Our target is Immunity protein 8 from Flavobacteriaceae, or possibly one domain of it, and our binder is a nanobody of 113 residues.

Here is the target: MEFIIDIKLNLKFTLENGFEISETKDFGMAQFCLLKYPILDLEIWKDRFDYNAIIAYNEEKYNVIHIANFLNDKEIKYSFFDFGFETREIDAKRFLTQLDQIIRVEFDKILEFLFIISPQKQNDFDRYCEETNAKLKGW

And here is the starting nanobody: DVQLVESGGGLVQPGGSLRLSCAASESTYSGKTAAWYRQGPGEQRELVAVIFSSGAINYADSVKGRFTISRDNAKNMVYLLMSNLRPEDTAVYYCNRGLLNPWGQGTQVTVSS

The two are predicted to dock like this:
């Protein structure tokens, strides 16, 4: 319940520009909000202190932070909110504010990548995600 | 702030053609990604065609081979040429520049005998 309020308050650009809340669920240990855009879904997850956003397109799922960073020369331009190896305070507002920024700044590039993705680029993206996750977890 | 104006809609018989136009008030949108969406009665808004800043183009399966998106960067115009129109193409058509800019009022296309 409270997470949906945070979504409405902190994803204002996203909600004003073609994404609509379609579903919310509370699984006890996790909270979920589904936003629909005409050609893809945006899944927003809260699991305790972990926050993730996932694009679902054409039966594939893509972590929004990974794809945004991948498309910015594989730089860590945007922070991850799902690795708890270091002590830091993470709140819904910081995650959602960044997500709204990613949609505002990066969505055109993300959509073009999804529409025009080749097997080579898909493999490069998958390897990037695996390597990045390993680095963040294996400190 | 950007003002987008869709025009060119109207009533047309099945098999007919229309050309929709999308004008933007500011040249800073020239060459940027542009898209056409539509929303039929009681339906969700759907993407019809997109032309990316790279020049790449994509169409919804339902309109492939019948609709053509194009742009004229010198005039800051984006077009949707709709051919062989069918009753199921009846909708309000919206243009969008930068994919996530605010939606306008659109232009009505009605395909009916």
């Amino acid at each position: 319940m409270e997470f949906i309020i945070d979504i409405k308050l902190n994803l204002k650009f996203t909600l004003e520009n073609g994404f609509e809340i379609s579903e919310t669920k509370d699984f006890g240990m996790a909270q979920f909000c589904l936003l629909k855009y005409p050609i893809l879904d945006l899944e927003i997850w809260k699991d305790r202190f972990d926050y993730n956003a996932i694009i679902a397109y054409n039966e594939e799922k893509y972590n929004v932070i990974h794809i945004a960073n991948f498309l910015n020369d594989k730089e860590i331009k945007y922070s991850f909110f799902d690795f708890g190896f270091e002590t830091r305070e993470i709140d819904a507002k910081r995650f959602l504010t960044q997500l709204d920024q990613i949609i505002r700044v990066e969505f055109d590039k993300i959509l073009e990548f999804l529409f025009i993705i080749s097997p080579q680029k898909q493999n490069d993206f998958d390897r990037y995600c695996e390597e990045t996750n390993a680095k963040l977890k294996g400190w | 702030d950007v003002q987008l104006v869709e025009s060119g809609g109207g009533l047309v018989q099945p098999g007919g053609s229309l050309r929709l136009s999308c004008a933007a008030s500011e040249s800073t949108y020239s060459g940027k990604t542009a898209a056409w969406y539509r929303q039929g009665p009681g339906e969700q808004r759907e993407l019809v065609a997109v032309i990316f800043s790279s020049g790449a183009i994509n169409y919804a399966d339902s309109v492939k081979g019948r609709f053509t998106i194009s742009r004229d960067n010198a005039k800051n115009m984006v077009y949707l040429l709709m051919s062989n129109l069918r009753p199921e193409d009846t909708a309000v058509y919206y243009c969008n520049r930068g994919l996530l800019n605010p939606w306008g009022q659109g232009t009505q296309v009605t395909v009916s005998s």

We number sequentially along each chain, without an antibody numbering scheme. The site on the target includes a helical stretch where hydrophobic I103, F107, L111 and F115 are interspersed with charged R104, D108 and E112. It also takes in helical F13 and E16, strand residue Y37, and loop residues N17, G18, F19, P38 and I39.

Every structure and every effect on binding here comes from computation, not measurement. Each mutant is compared with the parent, meaning the best design so far. The starting nanobody cannot be placed on the target with confidence.

We begin in CDR2. Under A to T at position 56, predicted affinity goes up. The nanobody now settles into a pose, with T56 lying against the target's E112 and hydrogen bonding to it. Threonine has a hydroxyl that alanine lacks, and that plausibly supplies an anchor. This mutant becomes the parent.

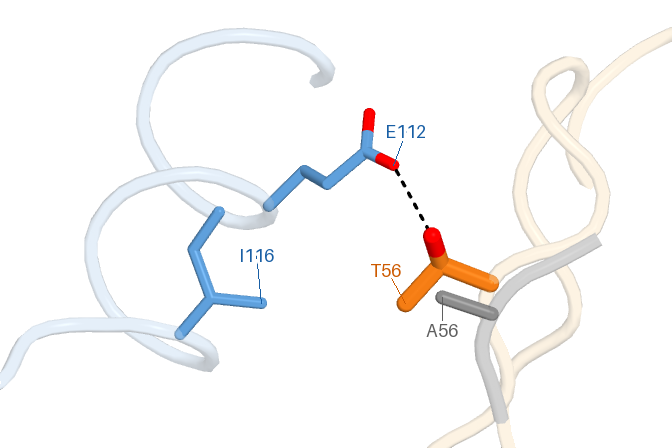
A to T at position 56 beside target E112 and I116, with the old side chain gray, the new one orange and the target's residues blue. Here and below, any dashes link polar atoms that lie close in one sampled model; some don't hold up in repeat predictions, and the text doesn't count them.

Given Y to F at position 29, G to L at 98 and L to Y at 100, the model would expect much improved binding. Position 29, in CDR1, makes no lasting contact either way. In CDR3, G98 only grazed the target's D108, whereas L98 rests on F107, D108 and L111. Position 100 leaves a hydrophobic patch and merely brushes N17, while the binder's L99 picks up F13, N17 and F19. Added nonpolar packing may explain the gain, but we cannot divide the credit. All three mutations carry forward.

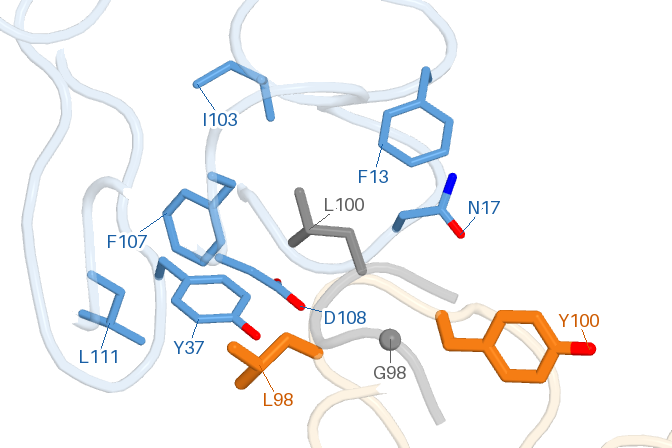
L to Y at position 100 and G to L at 98, with target F13, N17, F107 and L111.

Next we examine L to N at position 98 with L to A at 99, and the predicted result is a large loss. No reliable pose remains. Between them, the leucines covered target F13, F19, I103, F107 and L111, a greasy surface that a polar amide and a methyl group seem ill suited to bury. The parent stays.

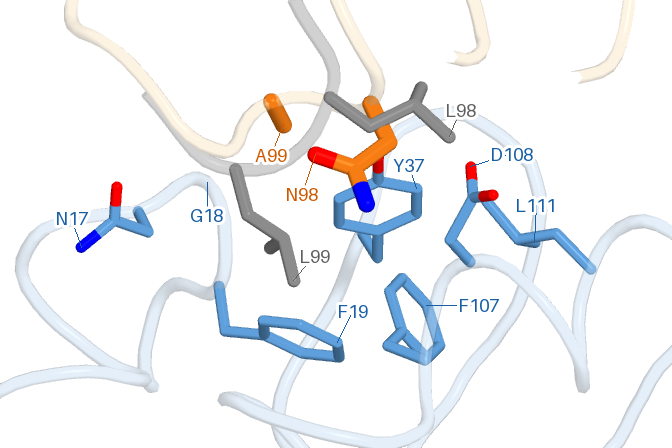
L to A at position 99 and L to N at 98, with target F19, Y37, F107 and L111.

With G to S at position 31 and N to G at 101, the modelled interaction gains strength. Residue 31, in CDR1, has no consistent contact before or after. Position 101 gives up its backbone hydrogen bond to target N17, but the binder's Y100 now pairs with N17 backbone to backbone, and the backbone of L98 bonds to the target's Y37. Glycine may let CDR3 settle differently, though neither mutation is tested alone. We keep both.

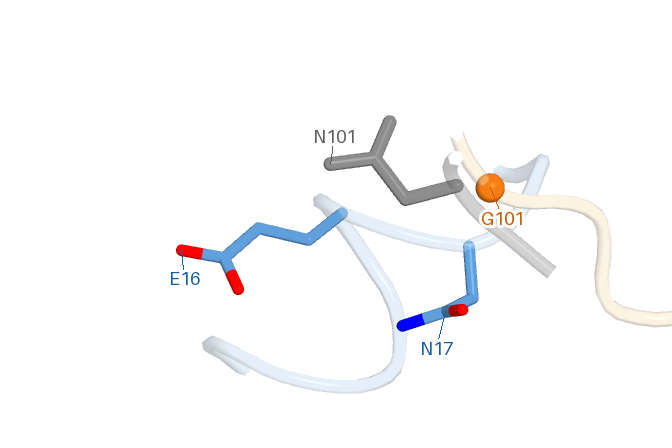
N to G at position 101, with target E16 and N17.

For N to Y at position 58 with L to G at 99, the prediction flags a possible large loss of affinity. The model can no longer dock the binder confidently. N58, in CDR2, lay against target F115, and L99 against F13, I103 and F107. Stripping away the leucine is the natural suspect, but the tyrosine could contribute.

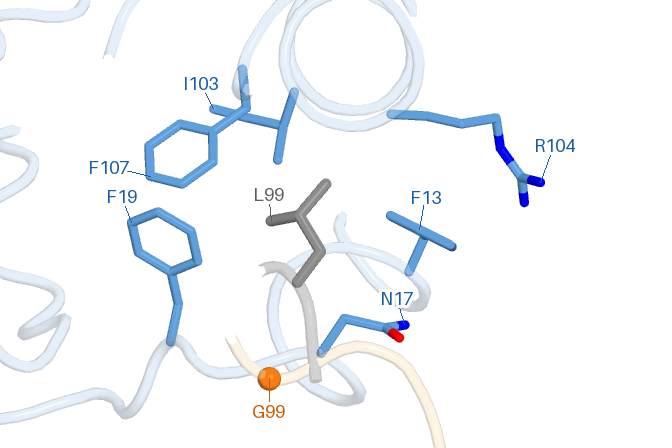
L to G at position 99, with the mutant laid onto the parent's pose near target F13, I103 and F107.

Carrying G to K at position 101, the nanobody is predicted to be a much weaker binder. Glycine skimmed target N17, and lysine only skims E16 and N17, forming no salt bridge. The binder's Y100 also loses its hydrogen bond to the backbone of target G18. Perhaps this part of the loop needs glycine's flexibility.

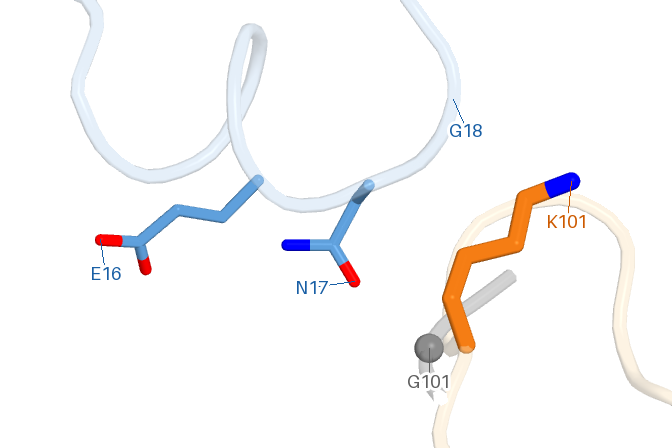
G to K at position 101, with target E16, N17 and G18.

Under F to L at position 52, computed affinity falls sharply. This CDR2 phenylalanine spanned target D108, L111, E112 and F115, while leucine reaches only E112 and F115. Over in CDR3, the backbone pairing with N17 goes too. Being hydrophobic is apparently not enough here, and the broad, flat ring seems to matter.

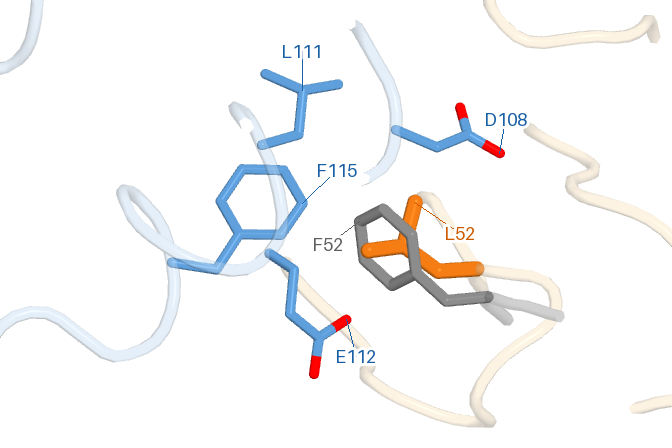
F to L at position 52, with target D108, L111, E112 and F115.

Given N to S at position 58, L to S at 98 and Y to F at 100, we would expect greatly diminished binding. The pose shifts. S58 still meets target F115, but S98 loses L111 and the bond to target Y37. F100 abandons the hydrogen bonds to N17 and G18 and moves onto F13, I103 and F107, while L99 loses F13 and I103. The ring seems to compete with the leucine for that patch.

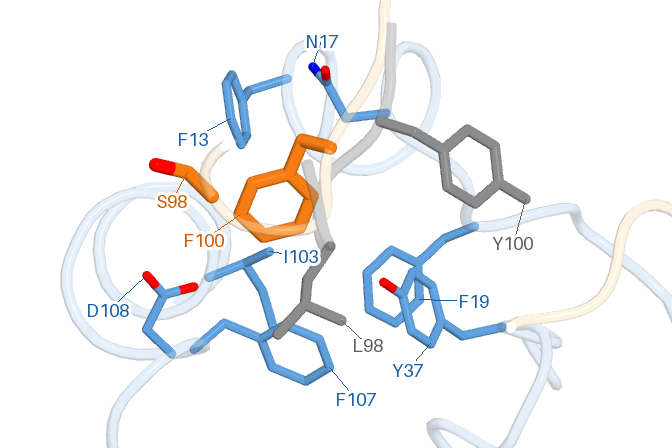
Y to F at position 100 and L to S at 98, with target F13, I103, F107 and D108.

When we examine V to I at position 50, in CDR2, the result is a predicted loss. Both side chains touch target F115, so the extra carbon buys no new partner. Meanwhile F52 loses target D108, and Y100 loses P38 and its backbone bond to N17. The added bulk may nudge the whole binder.

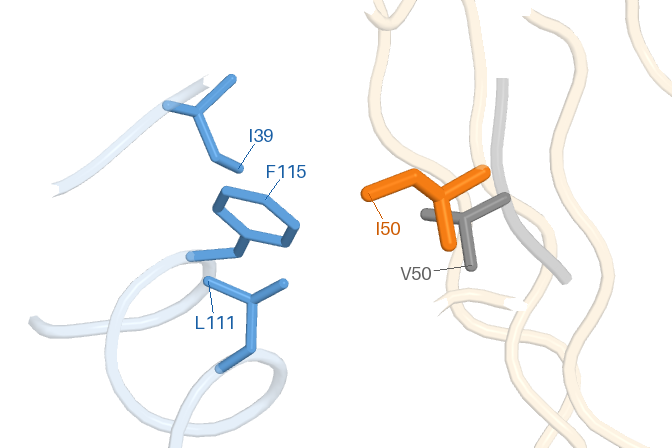
V to I at position 50, with target I39, L111 and F115.

With S to G at position 54, L to R at 98 and Y to I at 100, the computed interaction loses much of its strength. No convincing pose emerges. Glycine removes the CDR2 hydroxyl available to bond with target E112, arginine brings charge where leucine met L111, and isoleucine replaces a residue bonded to N17 and G18. Any of these could be responsible.

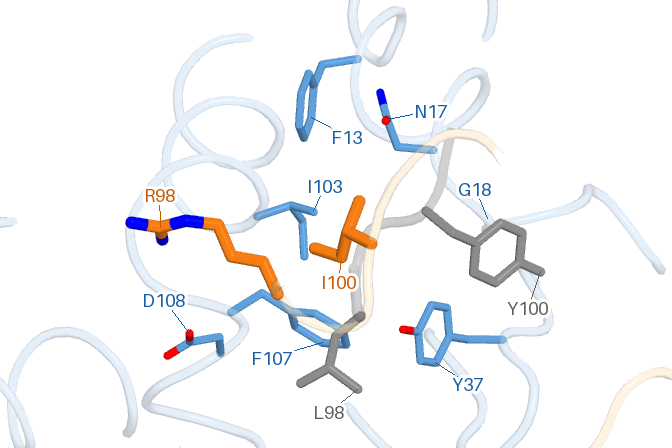
Y to I at position 100 and L to R at 98, with target N17, G18, F107 and D108.

For F to E at position 52, N to I at 58 and Y to T at 100, the model flags a possible steep drop in affinity. The placement becomes uncertain, so we have only the old contacts to read. Glutamate would put negative charge where the ring lay against target D108 and E112. Repulsion is plausible, although the other mutations cannot be cleared.

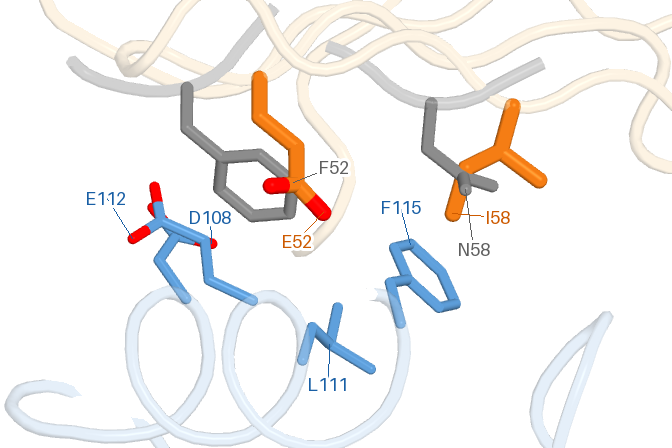
F to E at position 52 and N to I at 58, with target D108, E112 and F115.

Carrying L to A at position 99 and Y to L at 100, the nanobody is expected to bind far more weakly. Again it finds no settled pose. Alanine probably cannot fill the space against target F13, I103 and F107, and a leucine one position along does not rescue it.

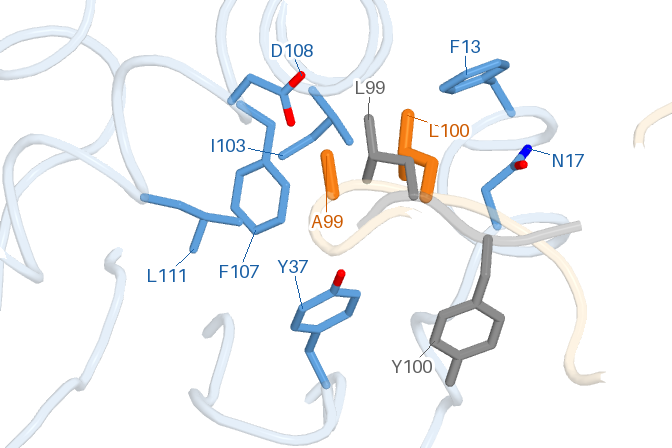
Y to L at position 100 and L to A at 99, with target F13, N17, I103 and F107.

Under N to W at position 58 and Y to Q at 100, predicted affinity rises. Tryptophan keeps target F115 and extends to I39, as a large ring can. Glutamine gives up P38 and the hydrogen bond to G18, yet stays against G18 and preserves the backbone pairing with N17. L99 also gains target R104. The wider hydrophobic coverage is an attractive explanation, but the mutations come as a pair. This is our new parent.

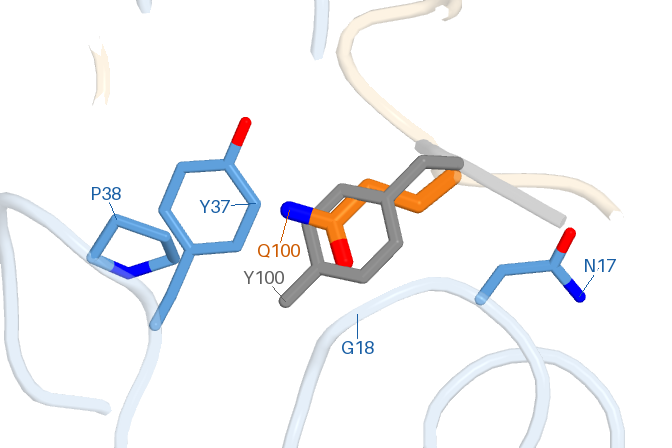
Y to Q at position 100, with target N17, G18, Y37 and P38.

Given L to G at position 98, the model expects severely diminished binding. Leucine sat against target D108 and L111, with its backbone bonded to target Y37; glycine hardly reaches D108. Its neighbour L99 also lets go of F13, I103 and R104. This lone mutation suggests that L98 both packs and holds the loop in place.

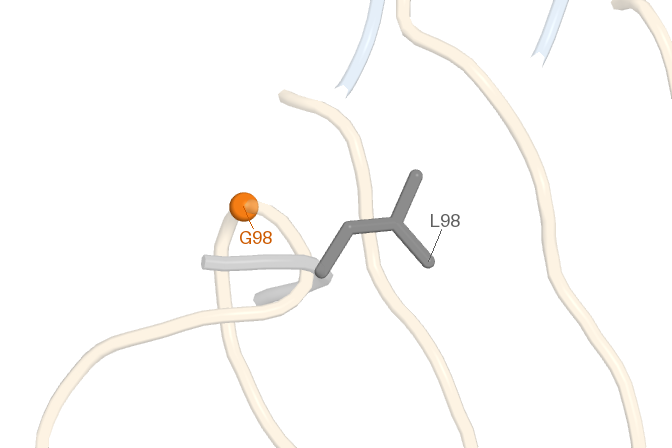
L to G at position 98, with the parent laid onto the mutant's pose and no target residue near enough to draw.

We turn to CDR1 with T to K at position 33, and the computed result is a large loss. Threonine only brushed target D108, while lysine lies against it and forms a salt bridge. L99 loses target R104, but the contacts do not really explain so big a drop. A new salt bridge is no guarantee of a better prediction.

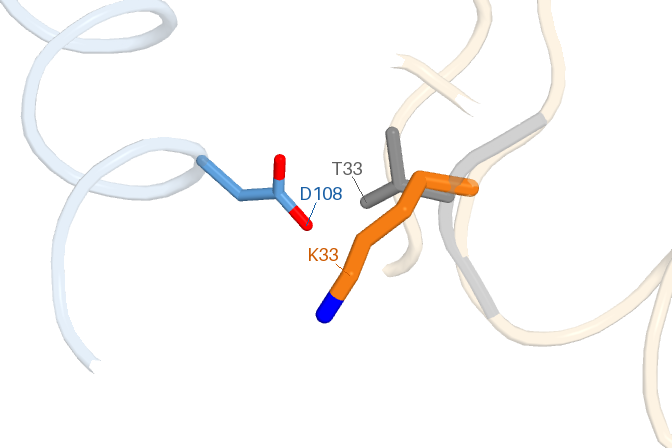
T to K at position 33, with target D108.

With W to H at position 58 and L to G at both 98 and 99, the predicted interaction weakens drastically. The model finds no dependable placement. Histidine offers less surface to target I39 and F115, and the glycines leave nothing to cover F13, I103, F107 and L111. Much of the nonpolar interface is presumably gone.

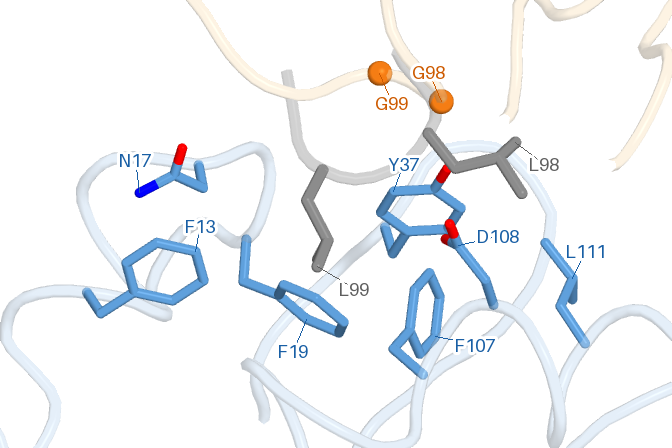
L to G at positions 98 and 99, with the mutant laid onto the parent's pose near target F13, F107 and L111.

For V to F at position 50 with L to I at 98, the prediction flags a possible major loss of affinity. Valine grazed target F115, whereas F50 reaches I39 and L111. I98 keeps the backbone bond to target Y37 and leans on that residue, but leaves D108 and L111. The binder's L47 loses I39, and T56 loses E112. The new ring may be crowding out established contacts, though isoleucine's branching could also matter.

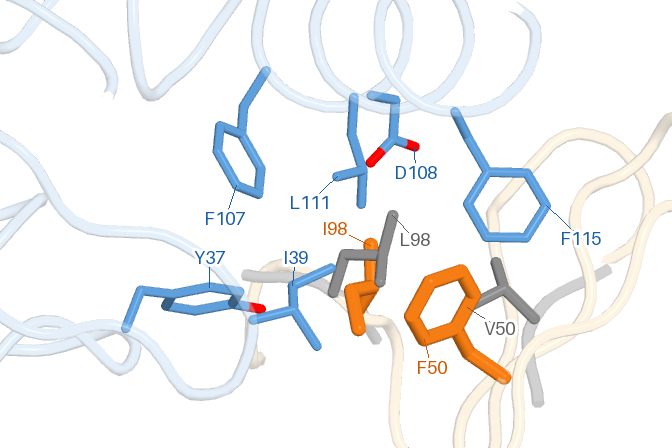
L to I at position 98 and V to F at 50, with target Y37, I39, L111 and F115.

Carrying F to P at position 52 and S to T at 54, the nanobody is predicted to be a far weaker binder. It has no trustworthy pose. Proline removes the ring that met target E112 and F115 and may distort CDR2. Threonine retains a hydroxyl, but we cannot tell whether it could take over serine's bond to E112.

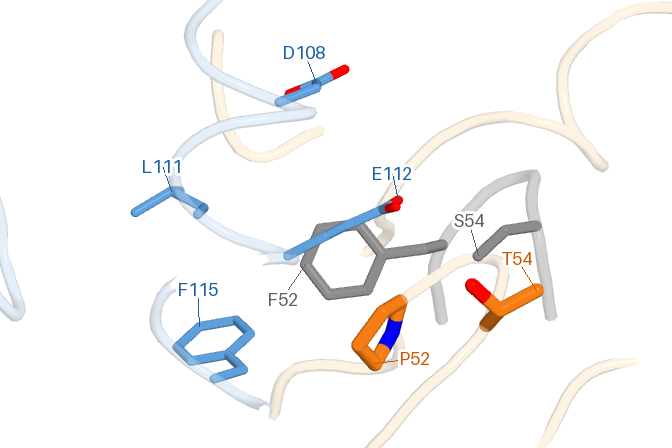
F to P at position 52 and S to T at 54, with target E112 and F115.

So the best design overall is the parent that gained W58 and Q100, and it also carries F29, S31, T56, L98 and G101. It has a confidently modelled interface and is predicted to bind far better than the start.

Here is its sequence: DVQLVESGGGLVQPGGSLRLSCAASESTFSSKTAAWYRQGPGEQRELVAVIFSSGTIWYADSVKGRFTISRDNAKNMVYLLMSNLRPEDTAVYYCNRLLQGPWGQGTQVTVSS

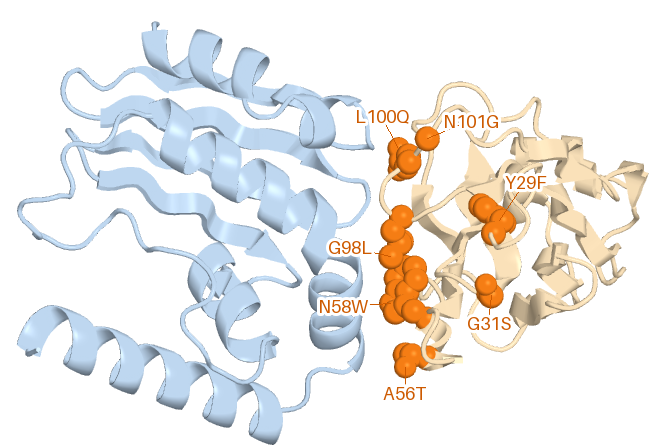
The final complex, with the target pale blue, the binder pale orange and the side chains that differ from the start as orange spheres.

What does this target want? The predictions favor hydrophobic coverage with hydrogen bonds around it. In CDR3, that means leucine at 98 against target D108 and L111, and leucine at 99 against F13, I103, R104 and F107. The loop's backbone bonds to target Y37 from position 98 and to N17 from position 100, where glutamine or tyrosine can serve, followed by glycine at 101.

In CDR2, the predictions favor phenylalanine at 52 against target E112 and F115, with small hydroxyl side chains at 54 and 56 bonding to E112. Tryptophan at 58, supported only alongside Q100, covers F115 and joins framework L47 on target I39.

They argue against shrinking either CDR3 leucine, although 99 never changes alone. They also disfavor losing the ring at 52, enlarging the valine at 50, and placing lysine at 33 or 101, even with an acidic target residue nearby.